# Nanobody substitutions against a DUF1858 protein

Target, a DUF1858 domain-containing protein from a Syntrophomonadaceae bacterium: MTIITPGMSLLQIVELSPQSEEVFHQYDAEAGCCILCNNLFDSLEEVAKIYSLDLNQILAKLKGLDHTMEG

Starting nanobody (VHH): QVQLVESGGGLVQAGGSLRLSCAASGSITNIHTMGWYRQAPGKERELVAAINIGGRTKYADSVKGRFTISRDNAKNTVYLQMNSLKPEDTAVYYCNFYTFPPVGGYMRLFAYWGKGTPVTVSS

Computed backbone of the complex, before any changes:
Amino acid sequence: MTIITPGMSLLQIVELSPQSEEVFHQYDAEAGCCILCNNLFDSLEEVAKIYSLDLNQILAKLKGLDHTMEG
Amino acid sequence: QVQLVESGGGLVQAGGSLRLSCAASGSITNIHTMGWYRQAPGKERELVAAINIGGRTKYADSVKGRFTISRDNAKNTVYLQMNSLKPEDTAVYYCNFYTFPPVGGYMRLFAYWGKGTPVTVSS
Repeated sequence: MTIITPGMSLLQIVELSPQSEEVFHQYDAEAGCCILCNNLFDSLEEVAKIYSLDLNQILAKLKGLDHTMEG
Repeated sequence: QVQLVESGGGLVQAGGSLRLSCAASGSITNIHTMGWYRQAPGKERELVAAINIGGRTKYADSVKGRFTISRDNAKNTVYLQMNSLKPEDTAVYYCNFYTFPPVGGYMRLFAYWGKGTPVTVSS
């Protein structure tokens, strides 16, 4: 069972849910850089603040992966 | 193939210091983050310290103020200066590198791990 919280680092999220890597890359254009490359040990919450991203939207996409990761 | 080689481990008395180093053998690119983990017998591996390409660091609470991580980008080498060592620091220490080579239109995360170097802190 995969539980993703805003306090988890990006590395923790990717280790728990490898498909999350693609979710983070969807935001790279908005951020202007590779989010994973620059923020691997930062929390999701911190990353959303740094790049002014919609935390709830990101969480929803990541939690949607949890349902598909059961396969 | 890329292999990470740790050095600097050994036996040391409590209160002493050790300096670990870890370098890649072979060609490796896109190293964004370097780190040190440790694993004591019967325990899970834990992060000790990490340093990104810009020099930002993270430390486990148990080592903060005693350990210092640094990197030499020209040599693809990471260091861990361990001061004020305690018996609780006894573990096998592993270095690792996180790389982000471009694959299929995005930077893909890869991890490389060393074989580990044992550190024993006697009381």

The site combines helices and loops. Target F41 is surrounded by binder T33, L47, A50, K58 and Y98, while CDR3 covers hydrophobic target residues L11, L36, C37 and L40. Polar contacts involve target E21, H25 and D42. Numbering is sequential along each chain and follows no antibody scheme.

All structures and binding effects here are computed, and only experiments could confirm them. Each variant is made from the best design so far, the template, and compared with it.

## 1. Y98W

Y98, in CDR3, rests against target L11, L40 and F41. If you make Y98W, predicted binding goes down. Tryptophan reaches the same three residues, so the larger ring probably adds bulk without finding a new partner.

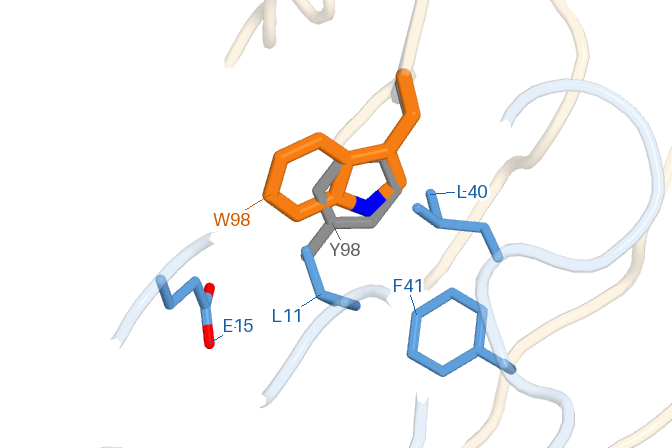
Y98W beside target L11, E15, L40 and F41, with the old side chain gray, the new one orange and target residues blue. Throughout, dashed lines are the polar contacts of just the one model drawn; only those that persist from model to model count as bonds in the text.

## 2. F100V/L109W

In CDR3, F100 covers target L36, C37 and L40, while L109 touches target L40 and hydrogen-bonds through its backbone to target E21. Should F100V/L109W be made, recognition is predicted to deteriorate sharply. The binder cannot be placed reliably, so no contacts explain the loss.

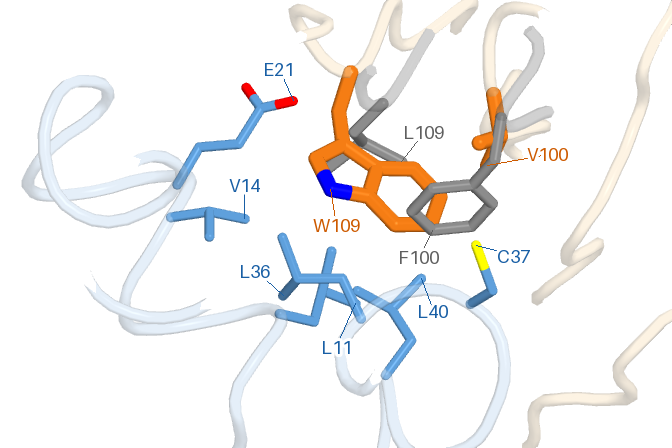
F100V/L109W among target L11, V14, E21, L36, C37 and L40.

## 3. F100Y

F100 lies on the hydrophobic patch of target L36, C37 and L40. Consider F100Y, which is expected to worsen binding. Tyrosine trades target L40 for C34, and binder K58 loses its salt bridge to target D42. The added hydroxyl may shift the ring unfavorably.

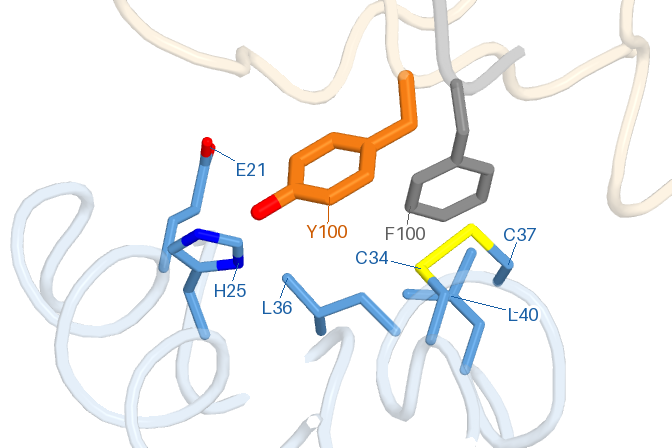
F100Y near target C34, L36, C37 and L40.

## 4. F100L/Y106V

F100 covers that same patch, and Y106, also in CDR3, leans on target E22 and H25. After F100L/Y106V, predicted affinity is about level with the template, which is retained. L100 keeps target L36 and C37, and V106 only grazes target E22. A new salt bridge from binder R108 to target E22 may offset the reduced packing.

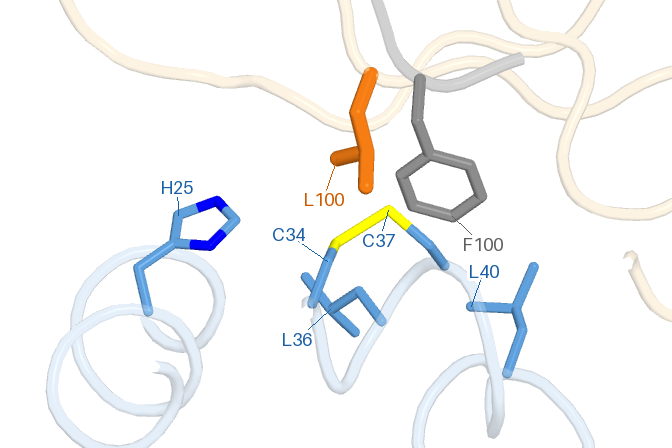
F100L near target L36, C37 and L40.

## 5. Y98K

Y98 contacts target L11, L40 and F41. If you make Y98K, predicted binding goes up, and this variant becomes the template. Lysine keeps target L11 and forms a salt bridge with target E15. Binder framework residue Y37 also hydrogen-bonds to E15, and binder H32 to the backbone of target C37. Pairing the acid appears to outweigh the contacts lost with target L40, F41 and D42.

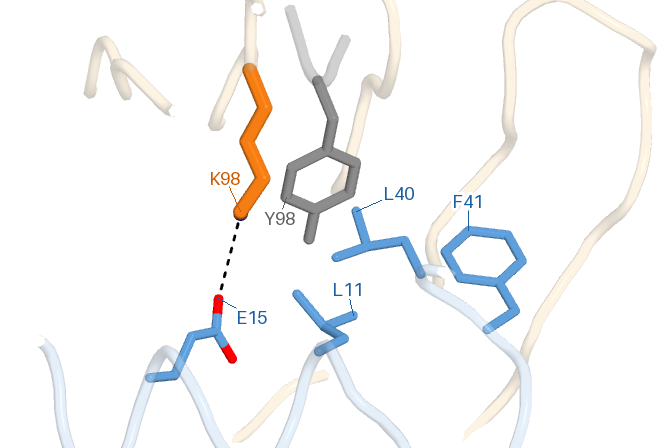
Y98K beside target L11, E15, L40 and F41.

## 6. N52R/R108K

N52, in CDR2, sits against target F41, and R108, in CDR3, brushes target E21. Should N52R/R108K be made, recognition is predicted to improve, and both substitutions join the template. R52 keeps F41 and hydrogen-bonds to the target backbone at C37 and N38. K108 forms a salt bridge with target E21, although binder Y106 loses a hydrogen bond to target E22. Either substitution could account for the gain.

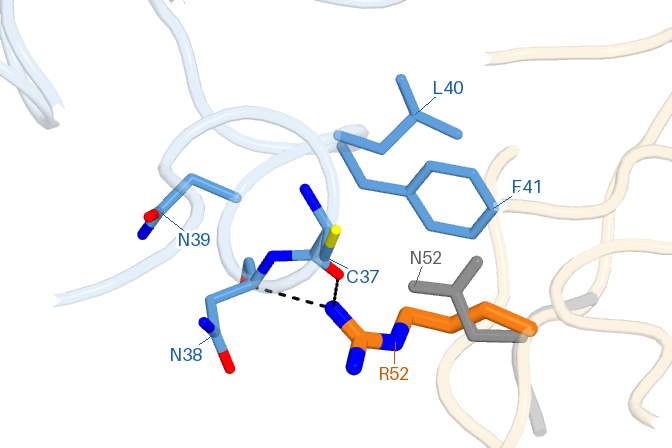
N52R beside target C37, N38 and F41.

## 7. T57I/Y106W

T57, in CDR2, hardly reaches target F41, while Y106 rests on target H25. Consider T57I/Y106W, which is expected to worsen binding greatly. Both new side chains keep the old contacts, leaving the loss unexplained.

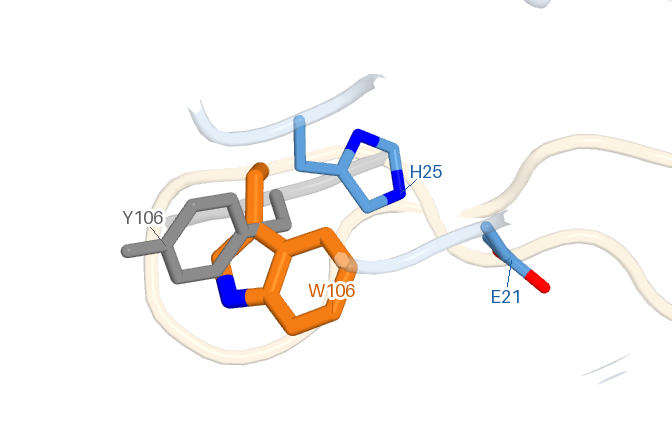
Y106W near target E21 and H25.

## 8. K58M/P101E

K58, in CDR2, lies against target F41, and P101, in CDR3, has no lasting target contact. After K58M/P101E, the binder shows a predicted gain in affinity and becomes the template. M58 stays on F41, and E101 finds no stable partner. Binder R56 gains a hydrogen bond to the backbone of target F41, while binder R52 and M107 lose theirs to target C37 and H25, respectively. With the K58 salt bridge already gone, an uncharged chain may suit the aromatic ring better, but neither substitution is tested alone.

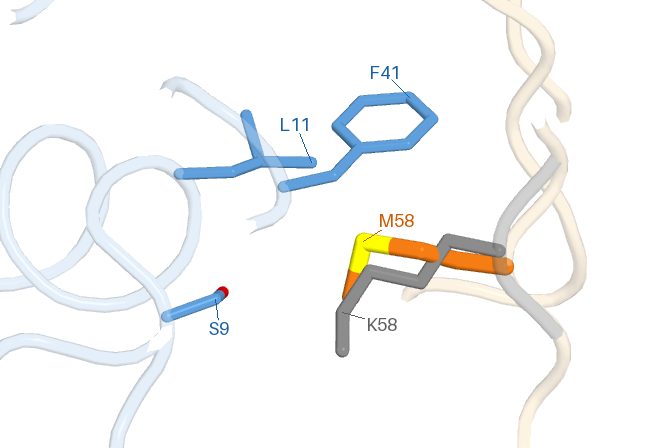
K58M near target S9, L11 and F41.

## 9. T33L/Y106Q

T33, in CDR1, touches target F41, and Y106 touches target H25. If you make T33L/Y106Q, predicted binding goes down. Both contacts persist, L33 also reaches target L11, and binder H32 shifts its packing from target L40 to C37. The larger leucine may disturb the seating of CDR1, though this pair alone cannot show that.

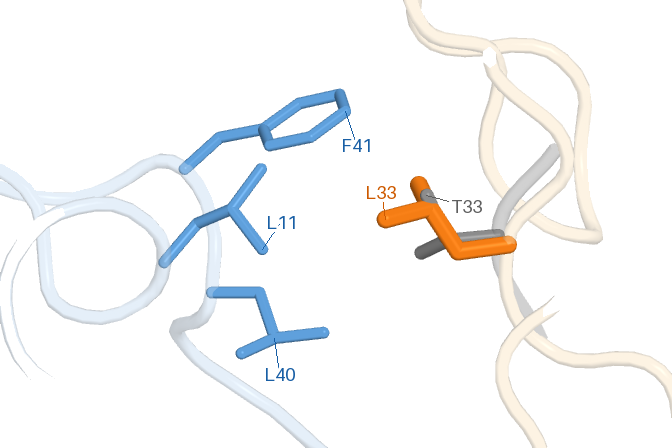
T33L beside target L11, L40 and F41.

## 10. R52P

R52 lies against target F41 and hydrogen-bonds to the backbone of target N38. Should R52P be made, recognition is predicted to deteriorate severely. Proline still touches F41 but cannot donate a hydrogen bond. Binder R56 also loses its hold on target F41, and binder H32 leaves target L40, suggesting that the disruption spreads through the nearby loops.

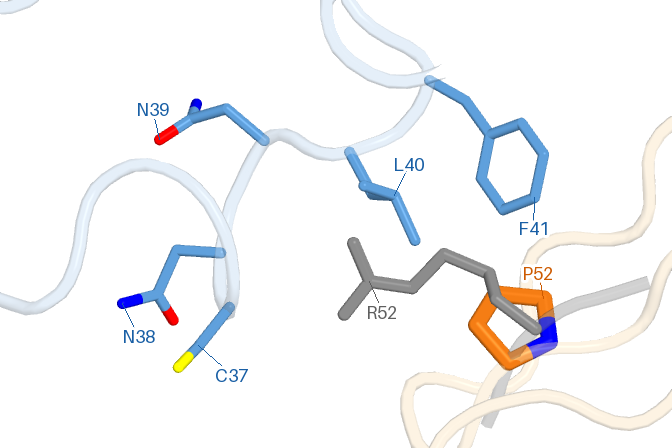
R52P beside target N38, L40 and F41.

## 11. Y106Q

Y106 rests on target H25. Consider Y106Q by itself, which is expected to leave binding about the same, so the template keeps tyrosine. Glutamine also contacts H25, suggesting that an aromatic ring is dispensable here. This points to T33L as the likelier cause of the loss in variant 9.

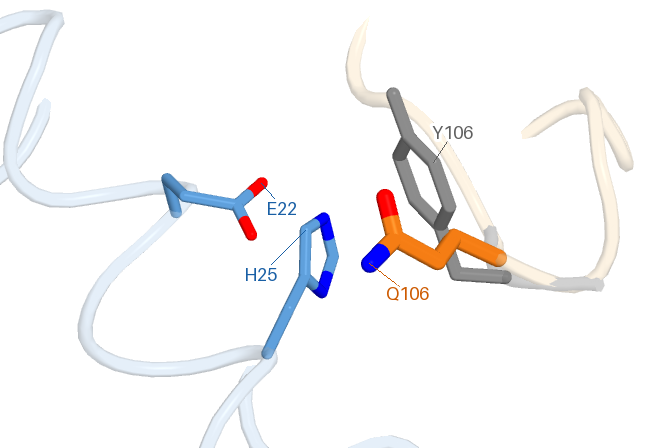
Y106Q near target E22 and H25.

## 12. I51Y/L109Y

I51, in CDR2, grazes target F41, and the L109 backbone hydrogen-bonds to target E21. After I51Y/L109Y, the binder shows a large predicted loss in affinity relative to the template. Y51 makes no consistent target contact, while Y109 keeps the bond and reaches target V14. Binder Y37 loses target E15, and binder R56 loses its bond to target F41. Despite added contacts with target L40 and H25, one or both rings may push the interface out of alignment.

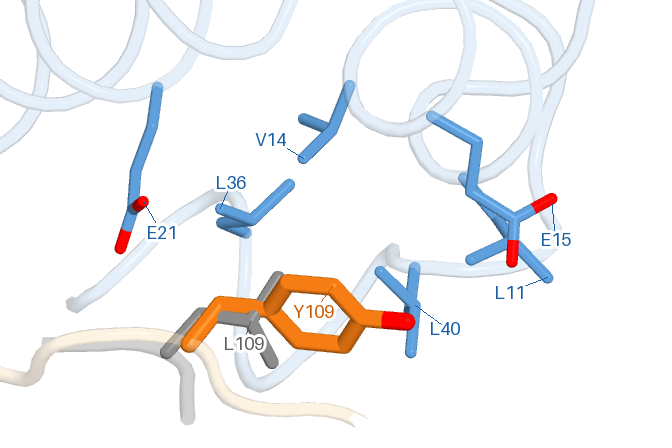
L109Y near target V14, E15 and E21.

## 13. I51V/M58V

I51 only skims target F41, whereas M58 sits against it. If you make I51V/M58V, predicted binding stays roughly put, and the template is unchanged. The valines preserve both contacts, so smaller hydrophobic side chains seem sufficient.

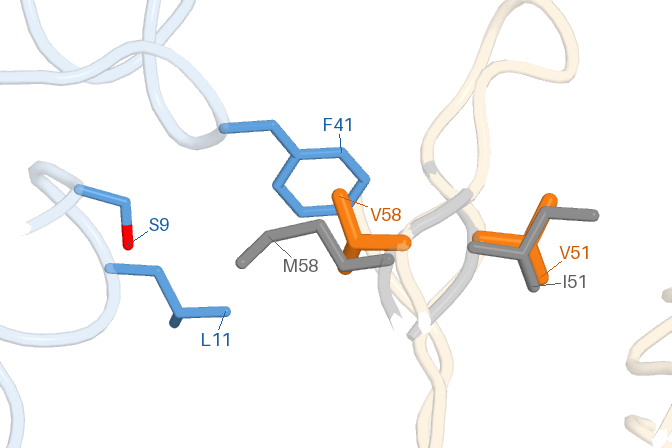
I51V/M58V near target S9, L11 and F41.

## 14. A50G/T57L

In CDR2, A50 abuts target F41 and T57 brushes it. Should A50G/T57L be made, recognition is predicted to deteriorate. G50 nearly loses F41, and L57 remains peripheral. Removing the alanine methyl may loosen the packing, but T57L could also contribute.

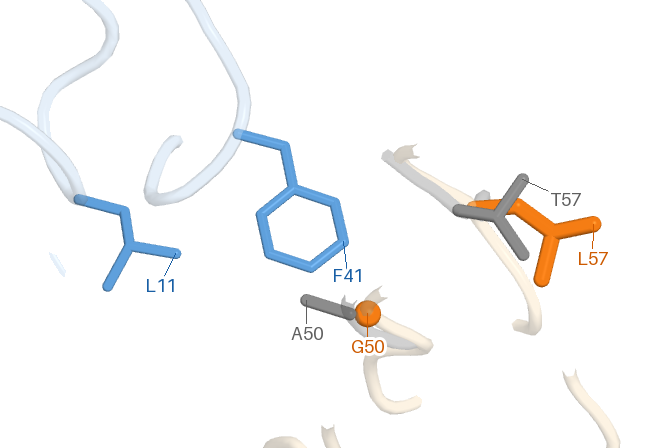
A50G/T57L near target L11 and F41.

## 15. F100L

In the current template, F100 covers target L36 and C37. Consider F100L alone, which is expected to worsen binding. Leucine touches both residues but may cover them less fully than a flat ring. Variant 4 may have masked this cost through its second substitution or its different template.

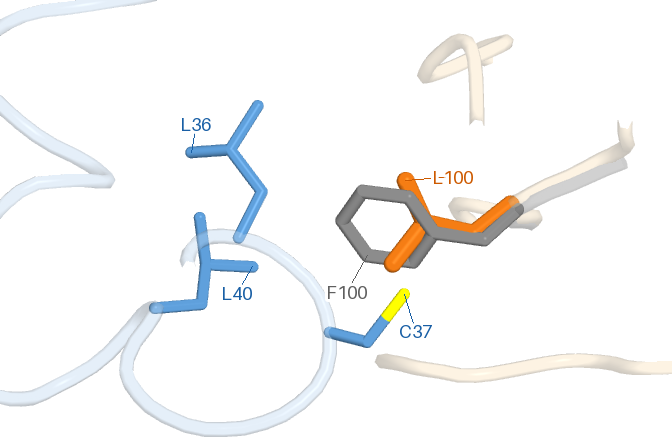
F100L beside target L36, C37 and L40.

## 16. F100L/Y106A

F100 contacts target L36 and C37, and Y106 contacts target H25. After F100L/Y106A, predicted affinity falls far below that of the template. L100 retains only target C37, while A106 still touches target H25. Binder H32 and M107 gain contacts with those same two residues. Shrinking both side chains probably leaves CDR3 less well supported than F100L alone does.

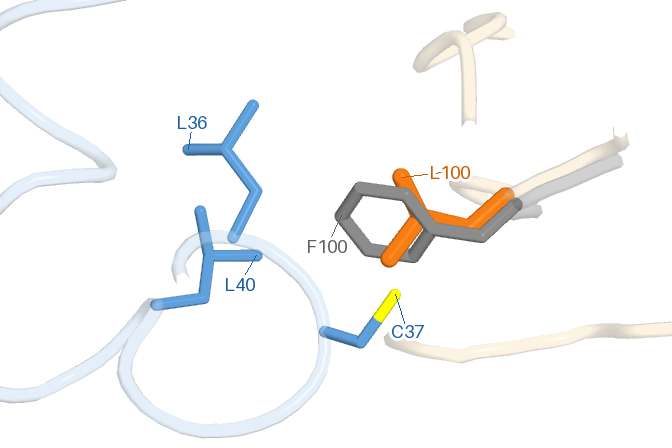
F100L beside target L36, C37 and L40.

## The final design

The best design is variant 8, which carries N52R/K58M/Y98K/P101E/R108K. It is predicted to bind far better than the starting nanobody, and its interface is modelled with confidence.

Final sequence: QVQLVESGGGLVQAGGSLRLSCAASGSITNIHTMGWYRQAPGKERELVAAIRIGGRTMYADSVKGRFTISRDNAKNTVYLQMNSLKPEDTAVYYCNFKTFEPVGGYMKLFAYWGKGTPVTVSS

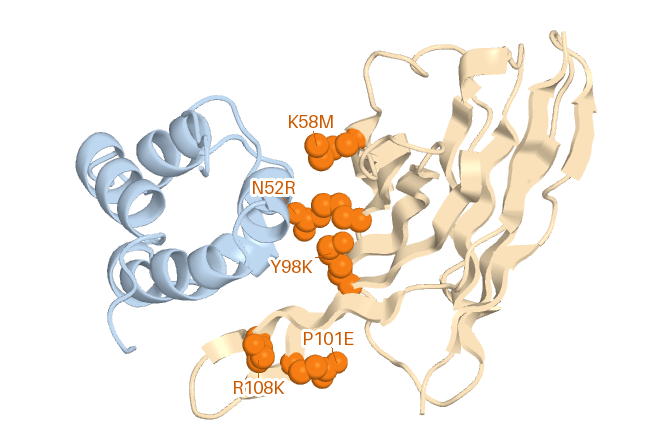
The final complex, with the target pale blue, the binder pale orange and side chains that differ from the start as orange spheres.

## What this target wants

The predictions favor close packing around target F41, supplied by small binder residues T33 and A50, a hydrophobic residue such as methionine or valine at 58, and R52 and R56. Both arginines also hydrogen-bond to the target backbone, and R56 pairs with target D42. On target L36 and C37, phenylalanine is the preferred residue at binder position 100.

They also favor positive charge facing the target's helical glutamates. The clearest case is binder K98 against target E15, supported by binder Y37. Lysine at binder 108 may help near target E21, but is tested only alongside N52R.

The substitutions to avoid for predicted binding are tryptophan at 98, proline at 52, tyrosine or leucine at 100, and probably leucine at 33. Position 106 accepts glutamine. Pairs that include large aromatics at 51 or 109, tryptophan or alanine at 106, glycine at 50, or larger hydrophobic residues at 57 fare poorly, although the individual contributions remain uncertain.